The starting design is a 70-residue minibinder, modelled with one of its strands lying alongside a strand of its target, urease subunit beta from Actinomycetes.

Target sequence: MSGSAAGYGTAPGAAPTIELNPGRRTTTLRVANTGDRAVQVGSHYHFFEVNPALSFDREAAWGMHLSIPSGLAVRFEPGDTREVELVDFGGRRVLFGFAGLTEGALDDPAVKAAALENLPVFLASNDALPEELN

Starting design: QDYPSKEELDAIAREAYEAAGEPEAAEDARRAVSRALRRRGLDDTVVVPIPEPGKRPRFRFAFVYDDDAQ

In silico complex, binder last:
């Protein structure tokens, strides 16, 4: 938290290395289910692409999935709000087949730009992902 | 780009899922598709089954190239 430890900044060392790879990056997001049906999200679902009924800072979830043991899931009941921890995908960081927003390399700026451009249409859709089943 | 196209992955997954008898359990569906990908040398691909309620086939599949597959 000290200014000497945050991002680029006051640290005496080289600023580009201040965020020395603590492993995968994580973030905590507050997620609200604004729909009238439960939504269940599995451990390796790309969180950026989850059911539009889930309301949260979507861009902050780019390239991330739930930080839970592989194969488990989190269930969001109708009207529920809860915090979740997300973690970056590892490995080659290439995704296909979730909601169709990525379909390529997470680290390709063009892939992310296209996803962000398509996001408003996706969020306005009622064609929710099957994970909204009870 | 040195990985199969999304169309190729979808075709492999559909063929494997059907050949396994379209299992109703997500883990069985995942295993069938994963085995098919491994036979093609795609060991680093994580298969994520996504339920399709009321539809045939019962699952569709997403794919992740992630070290967690190990």
């Amino acid at each position: 938290m000290s200014g000497s430890a945050a991002g680029y900044g006051t640290a005496p060392g080289a600023a580009p290395t201040i965020e020395l790879n603590p492993g995968r990056r994580t973030t905590t997001l507050r997620v609200a289910n604004t729909g009238d049906r439960a939504v269940q999200v599995g451990s390796h679902y790309h969180f950026f692409e989850v059911n539009p009924a889930l309301s949260f800072d979507r861009e902050a979830a780019w390239g991330m999935h739930l930080s839970i043991p592989s194969g488990l899931a989190v269930r969001f009941e109708p009207g529920d709000t809860r915090e979740v921890e997300l973690v970056d995908f590892g490995g080659r960081r290439v995704l296909f087949g979730f909601a169709g927003l990525t379909e390529g390399a997470l680290d390709d700026p063009a892939v992310k730009a296209a996803a962000l451009e398509n996001l408003p249409v996706f969020l306005a859709s009622n064609d929710a992902l099957p994970e909204e089943l009870n | 780009q040195d990985y199969p196209s999304k169309e190729e992955l979808d075709a492999i997954a559909r063929e494997a899922y059907e050949a396994a008898g379209e299992p109703e359990a997500a883990e069985d569906a995942r295993r069938a598709v994963s085995r098919a990908l491994r036979r093609r040398g795609l060991d680093d691909t994580v298969v994520v089954p996504i339920p399709e309620p009321g539809k045939r086939p019962r699952f569709r599949f997403a794919f992740v190239y992630d070290d967690d597959a190990q």

All structures and binding outcomes here come from computation, and none has been measured.

On the binder's second strand, Phe63 and Tyr65 make backbone hydrogen bonds to target Arg92, Arg93, Val94 and Phe96, while Arg60 bonds to the backbone of target Gly97 and Phe98. Binder Val48, Ile50, Ala62 and Val64 gather around target Phe98, and binder Tyr3, Lys6 and Leu9 rest against target Phe96. Salt bridges join binder Asp44 to target Arg92, and binder Asp66 and Asp68 to target Arg24. Each trial changes the best binder so far, called the reference, and is compared with it.

Trial 1: what follows from changing Gln1 to Met, Pro51 to Asp and Ala62 to Tyr?

Result: Predicted binding is greatly reduced, and the binder cannot be placed reliably. Gln1 and Pro51 have little or no contact in the reference, whereas Ala62 sits against target Gly97 and Phe98. A tyrosine ring may crowd that spot, though the trial does not isolate it.

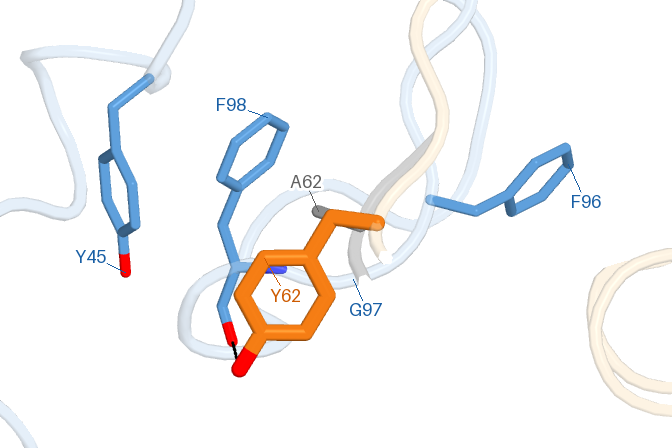
Ala62 to Tyr beside target Gly97 and Phe98, with the old side chain gray, the new one orange and target residues blue. Only one of the repeated predictions is pictured each time, with dashes for its possible hydrogen bonds; the description keeps to bonds found in a majority of the models.

Trial 2: how does the design fare with Ala62 to Ile and Asp66 to Ala?

Result: It comes out far behind in the prediction, with no dependable bound arrangement. Isoleucine adds branched bulk where alanine meets target Gly97 and Phe98, and Ala66 cannot form a salt bridge with target Arg24. Either change could be responsible.

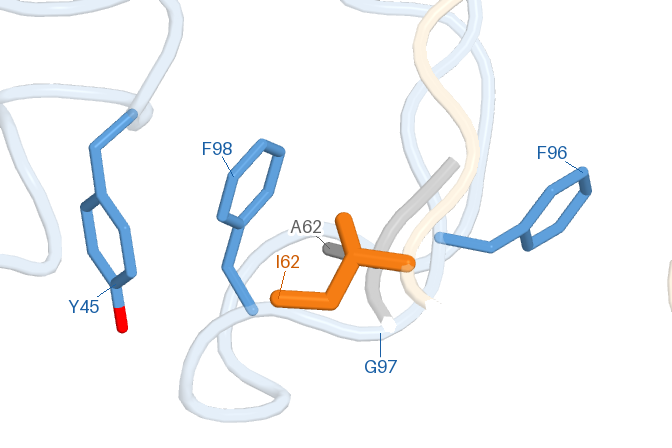
Ala62 to Ile, with target Tyr45, Gly97 and Phe98.

Trial 3: what do the loop changes Glu52 to Ile and Pro53 to Arg bring?

Result: Predicted binding is improved, and both changes enter the reference. The loop gives up contact with target Pro130 and Leu133, Arg53 lands near the like-charged target Arg37, and binder Tyr3 leaves target Arg92. These contacts do not explain the gain.

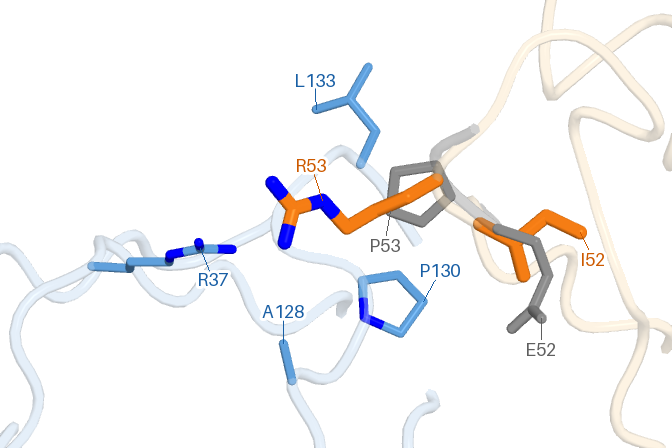
Pro53 to Arg and Glu52 to Ile, with target Arg37, Pro130 and Leu133.

Trial 4: what if the strands take Val48 to Arg, Arg60 to Lys and Ala62 to Pro?

Result: The variant falls far behind in the prediction, and its position is uncertain. All three original residues contact target Phe98. Arginine brings charge to that nonpolar cluster, lysine has fewer hydrogen-bonding options than arginine, and proline suits strands poorly, so each is a plausible cause.

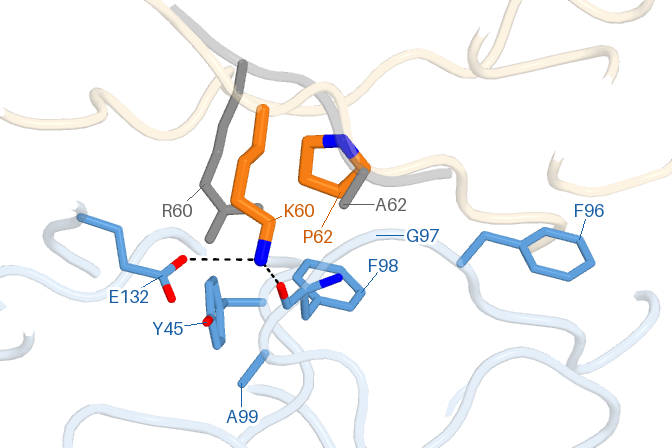
Ala62 to Pro and Arg60 to Lys, with target Phe96, Gly97 and Phe98.

Trial 5: where do Pro49 to Leu, Val64 to Pro and Asp67 to Glu leave the design?

Result: Far behind in the prediction. Val64 nestles among target Phe89, Leu95 and Phe98, and proline loses Leu95. Binder Arg60 and Asp66 also lose bonds to the backbone of target Gly97 and Gly91, respectively, which suggests a distorted strand. Leu49 only grazes the target, while Glu67 settles against target Gly91.

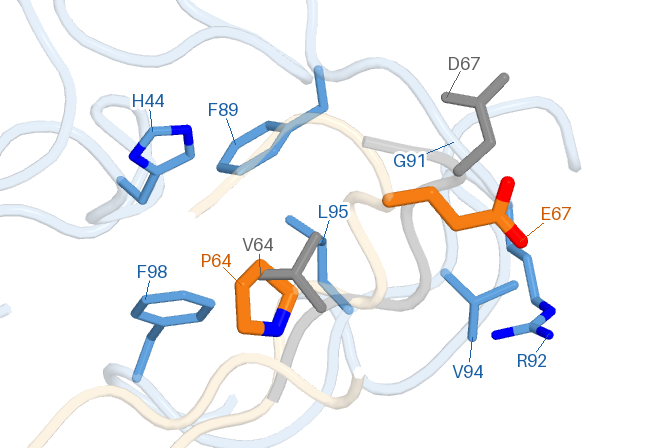
Val64 to Pro and Asp67 to Glu, with target Phe89, Gly91, Leu95 and Phe98.

Trial 6: what is the effect of Lys6 to Gln, Arg60 to Leu and Phe61 to Met?

Result: Predicted binding is sharply reduced, and no trustworthy complex emerges. In the reference, Lys6 on the first helix leans on target Phe96 and Glu103, while Phe61 only skims target Gly97. Leucine cannot replace Arg60's side-chain hydrogen bonds to the target backbone, a likely part of the cost.

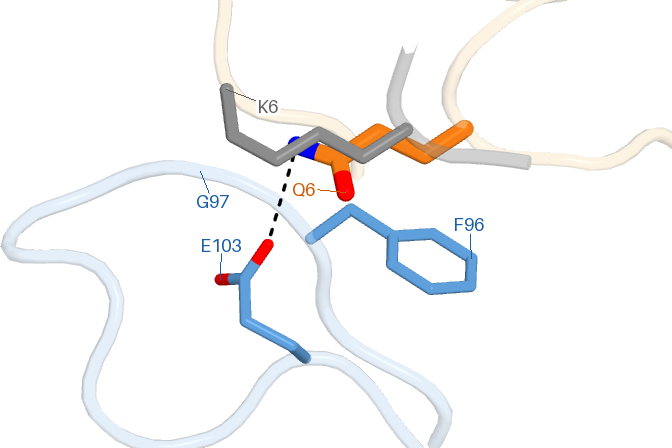
Lys6 to Gln, with target Phe96, Gly97 and Glu103.

Trial 7: how do Pro4 to Leu, Arg53 to Pro and Asp68 to Asn compare with the reference?

Result: The variant comes out ahead in the prediction, and all three changes carry forward. Restoring Pro53 ends the close approach to target Arg37, perhaps relieving repulsion, although Arg53 arrived in an improved design. Leu4 brushes target Phe96 just as proline does, and binder Val46 gains contact with target His44. Asn68 gives up a salt bridge to target Arg24, so that particular bridge appears dispensable.

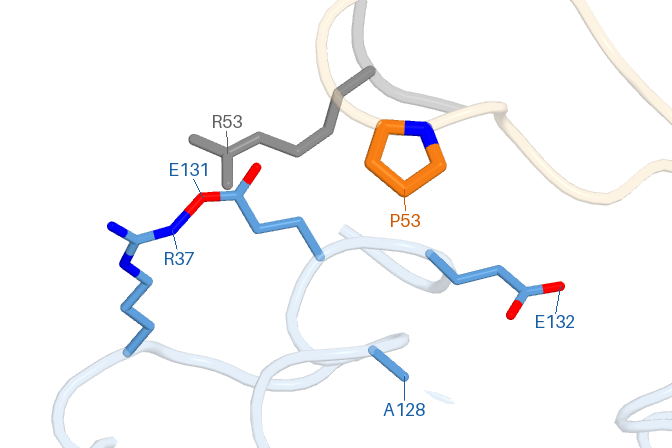
Arg53 to Pro, with target Arg37, Glu131 and Glu132.

Trial 8: what happens with Tyr3 to Phe, Asp44 to Glu and Asp66 to Asn?

Result: Predicted binding is greatly reduced. Phe3 still meets target Val94 and Phe96, but Glu44 loses the salt bridge to target Arg92. Asn66 loses both the bridge to target Arg24 and the hydrogen bond to target Gly90. Even closely related side chains can undo interactions that depend on charge and reach.

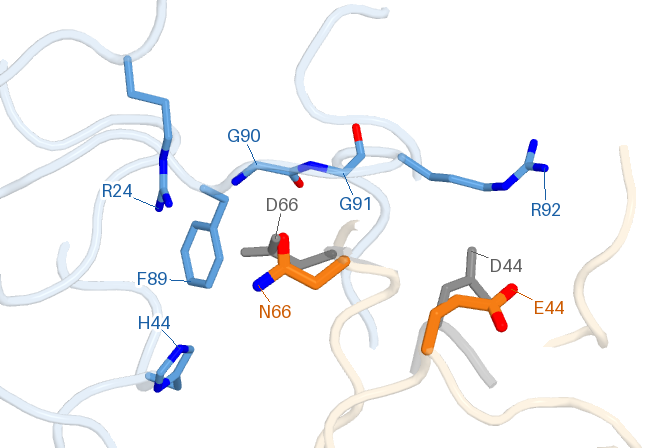
Asp66 to Asn and Asp44 to Glu, with target Arg24, Gly90 and Arg92.

Trial 9: what comes of Tyr3 to Trp, Arg39 to Glu and Thr45 to Val?

Result: Predicted binding is improved, making this the reference. Trp3 lies against target Val94 and Phe96, as tyrosine does, and its larger ring may cover them better, although binder Tyr65 loses contact with target Phe96. Positions 39, in the second helix, and 45, in the first strand, have no lasting target contact before or after. They could act through the binder's fold, so the credit cannot be assigned.

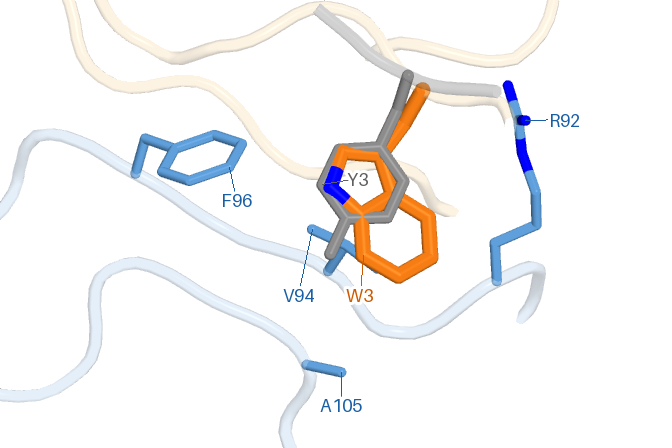
Tyr3 to Trp, with target Arg92, Val94 and Phe96.

Trial 10: how does the binder respond to Pro49 to Leu, Phe63 to Asn and Val64 to Ala?

Result: It comes out far behind in the prediction, without a reliable placement. Pro49 is peripheral, but alanine would fill less of Val64's space among target Phe89, Leu95 and Phe98. Asparagine favors strands less than phenylalanine does and may unsettle the backbone pairing with target Phe96.

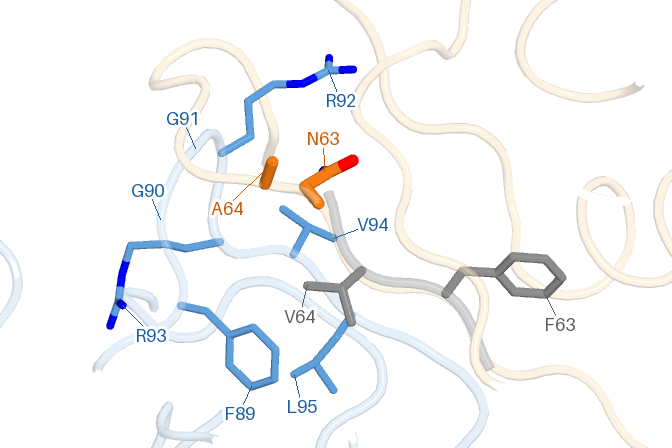
Phe63 to Asn and Val64 to Ala, overlaid on the reference's pose, with target Phe89, Val94 and Leu95.

Trial 11: what about Asp44 to Glu, Pro49 to Met and Asp66 to Pro?

Result: Predicted binding is much reduced. This time Glu44 keeps the bridge to target Arg92, and position 49 has little contact to lose. Pro66 forfeits the bonds to target Arg24 and Gly90, making it the likeliest cause. Binder Val48 also parts from target His44.

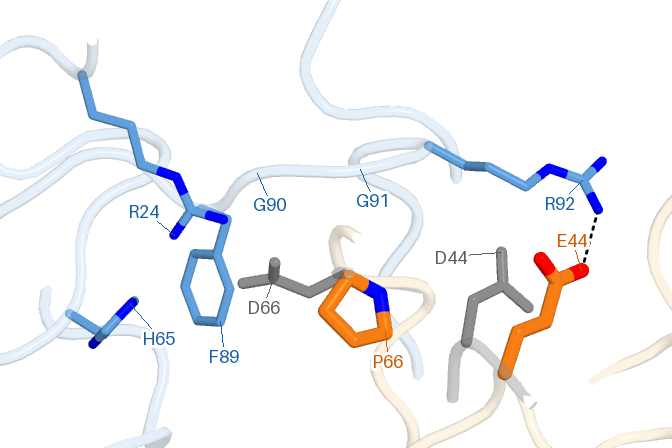
Asp66 to Pro and Asp44 to Glu, with target Arg24, Gly90 and Arg92.

Trial 12: how do Phe63 to Met and Asp66 to Glu fare together?

Result: The pair comes out behind in the prediction. Met63 preserves the backbone pairing with target Phe96. Glu66 keeps the bonds to target Arg24 and Gly90 and adds one to target His44, but loses contact with target Phe89. The retained charge may explain why this setback is milder than the others involving position 66.

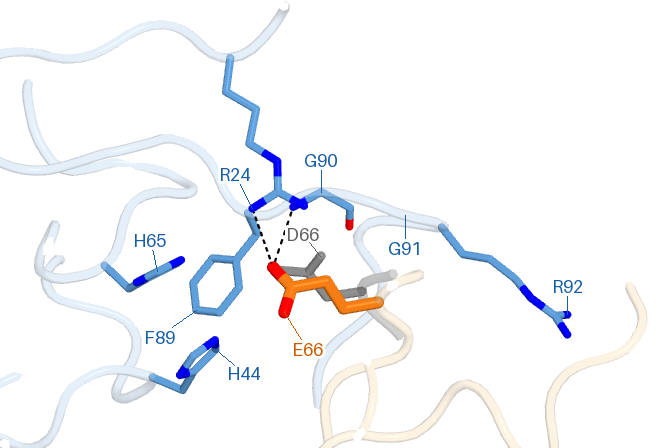
Asp66 to Glu, with target Arg24, His44, Phe89 and Gly90.

Trial 13: what do Trp3 to Phe, Val48 to Lys and Arg60 to Ser do?

Result: They leave predicted binding greatly reduced. Phe3 touches target Arg92 and Val94 but misses Phe96, Lys48 keeps target Phe98 but loses His44, and the short Ser60 makes none of arginine's bonds to the target backbone. A salt bridge from binder Asp2 to target Arg92 also disappears. With losses so widespread, no single change can be blamed.

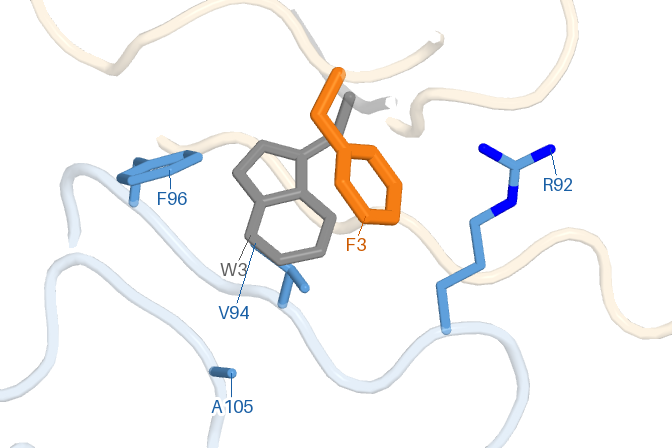
Trp3 to Phe, with target Arg92, Val94 and Phe96.

Trial 14: where do Pro51 to Lys, Tyr65 to His and Asp66 to Ala lead?

Result: The design ends up far behind in the prediction. His65 retains tyrosine's strand pairing and its contacts with target Arg92 and Val94. Suspicion falls more on Ala66, which drops the bonds to target Arg24 and Gly90, and on Lys51, which loses proline's contact with target Leu133.

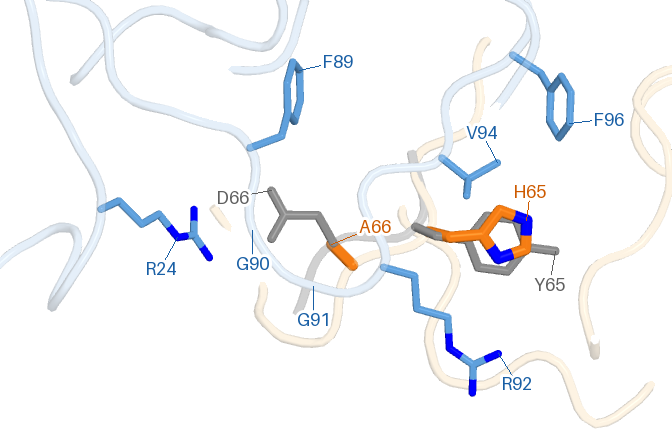
Tyr65 to His and Asp66 to Ala, with target Arg24, Gly90, Arg92 and Val94.

Trial 15: what is the outcome of Pro49 to Asn with Tyr65 to Phe?

Result: Predicted binding is reduced. Position 49 still only brushes target Asn134, while Phe65 keeps tyrosine's contacts and adds target Phe96. The contacts offer no explanation for the decline.

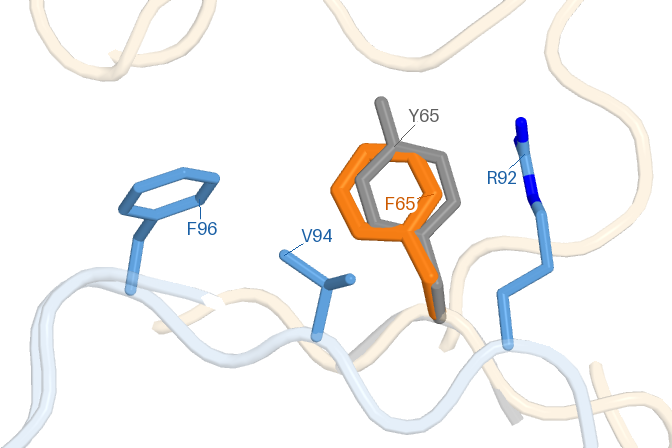
Tyr65 to Phe, with target Arg92, Val94 and Phe96.

Trial 16: what if Ala62 to Ile is combined with Asp66 to Gln and Asp67 to Arg?

Result: The combination comes out far behind in the prediction. In the reference both aspartates form salt bridges with target Arg24, and neither neutral glutamine nor positive arginine can do so. Ile62 stays against target Gly97 and Phe98, but binder Val46 and Val48 lose their hold on the target, possibly pushed away by the added bulk.

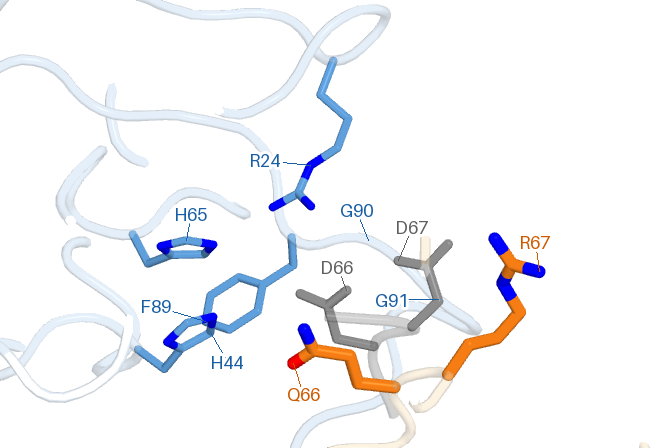
Asp66 to Gln and Asp67 to Arg, with target Arg24, His44 and Gly91.

Trial 17: how does the design fare with Asn68 to Ser and Gln70 to Asn?

Result: Predicted binding is essentially unchanged, and the reference stays. Position 68 loses only a glancing contact with target Arg24, and position 70 has no lasting contact in either form. Exchanging polar residues on this tail seems to matter little.

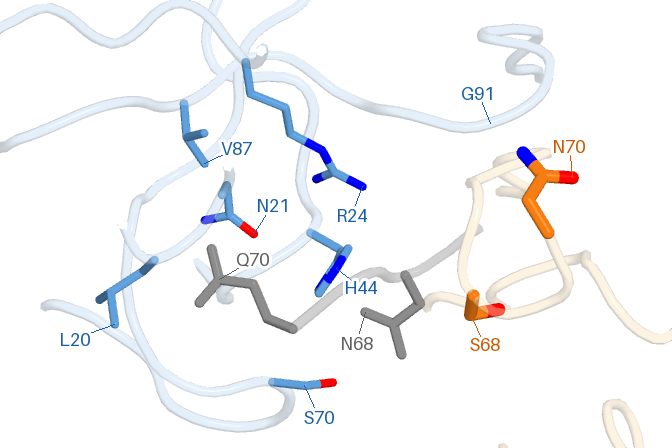
Asn68 to Ser and Gln70 to Asn, with target Asn21, Arg24 and His44.

Trial 18: what follows from Lys6 to Gln, Arg60 to Tyr and Asp67 to Ser?

Result: Predicted binding is sharply reduced. Gln6 stays on target Phe96 and hydrogen-bonds to target Glu103, so the other changes look more costly. Tyr60 loses the bonds to the backbone of target Gly97 and Phe98, and Ser67 loses the bridge to target Arg24.

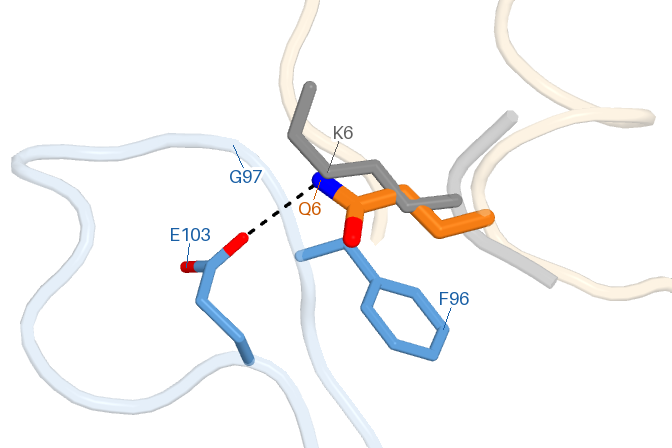
Lys6 to Gln, shown with target Phe96, Gly97 and Glu103.

Trial 19: what happens with Leu4 to Ser, Pro51 to Ala and Ala62 to Phe?

Result: The variant comes out far behind in the prediction. Ser4 keeps a light touch on target Phe96, and Ala51 loses target Leu133. Phe62 newly reaches target Tyr45, but binder Ile50 leaves target Phe98 and binder Arg60 loses its bonds to the target backbone. The ring seems to gain its contact at its neighbors' expense.

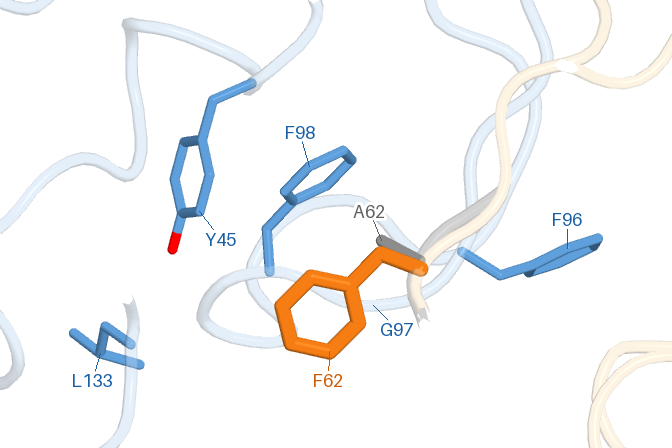
Ala62 to Phe, with target Tyr45, Gly97 and Phe98.

The best design overall is the reference from trial 9: QDWLSKEELDAIAREAYEAAGEPEAAEDARRAVSRALRERGLDDVVVVPIPIPGKRPRFRFAFVYDDNAQ

It carries Tyr3 to Trp, Pro4 to Leu, Arg39 to Glu, Thr45 to Val, Glu52 to Ile and Asp68 to Asn. It comes out far ahead of the start in the prediction, and its interface is modelled with confidence.

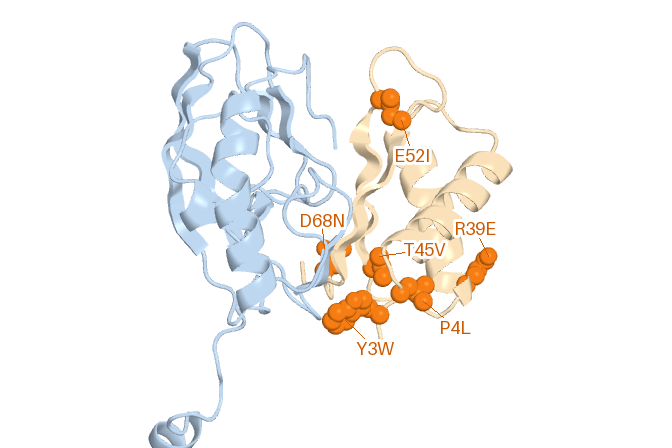
The whole final complex, with the target pale blue, the binder pale orange and side chains that differ from the start as orange spheres.

Because every trial combines changes, lessons about single positions are inferences. The predictions favor a binder strand that pairs through positions 63 and 65 with the target stretch from Arg92 to Phe96, with Phe63 and Tyr65 retained. Around target Phe98 they favor nonpolar binder residues, namely Val48, Ile50, Val64 and a small Ala62, along with Arg60 to hydrogen-bond to the target backbone. Target Phe96 appears well served by a large aromatic residue at binder position 3, alongside Lys6 and Leu9.

The target's arginines call for acidic partners: binder Asp2 and Asp44 for target Arg92, and binder Asp67 and especially Asp66 for target Arg24. The predictions argue against bulk at binder position 62, proline in the pairing strand, positive charge at 48, and any of the tested replacements for Arg60 or Asp66. The designs they favor leave that core intact and vary the positions around it.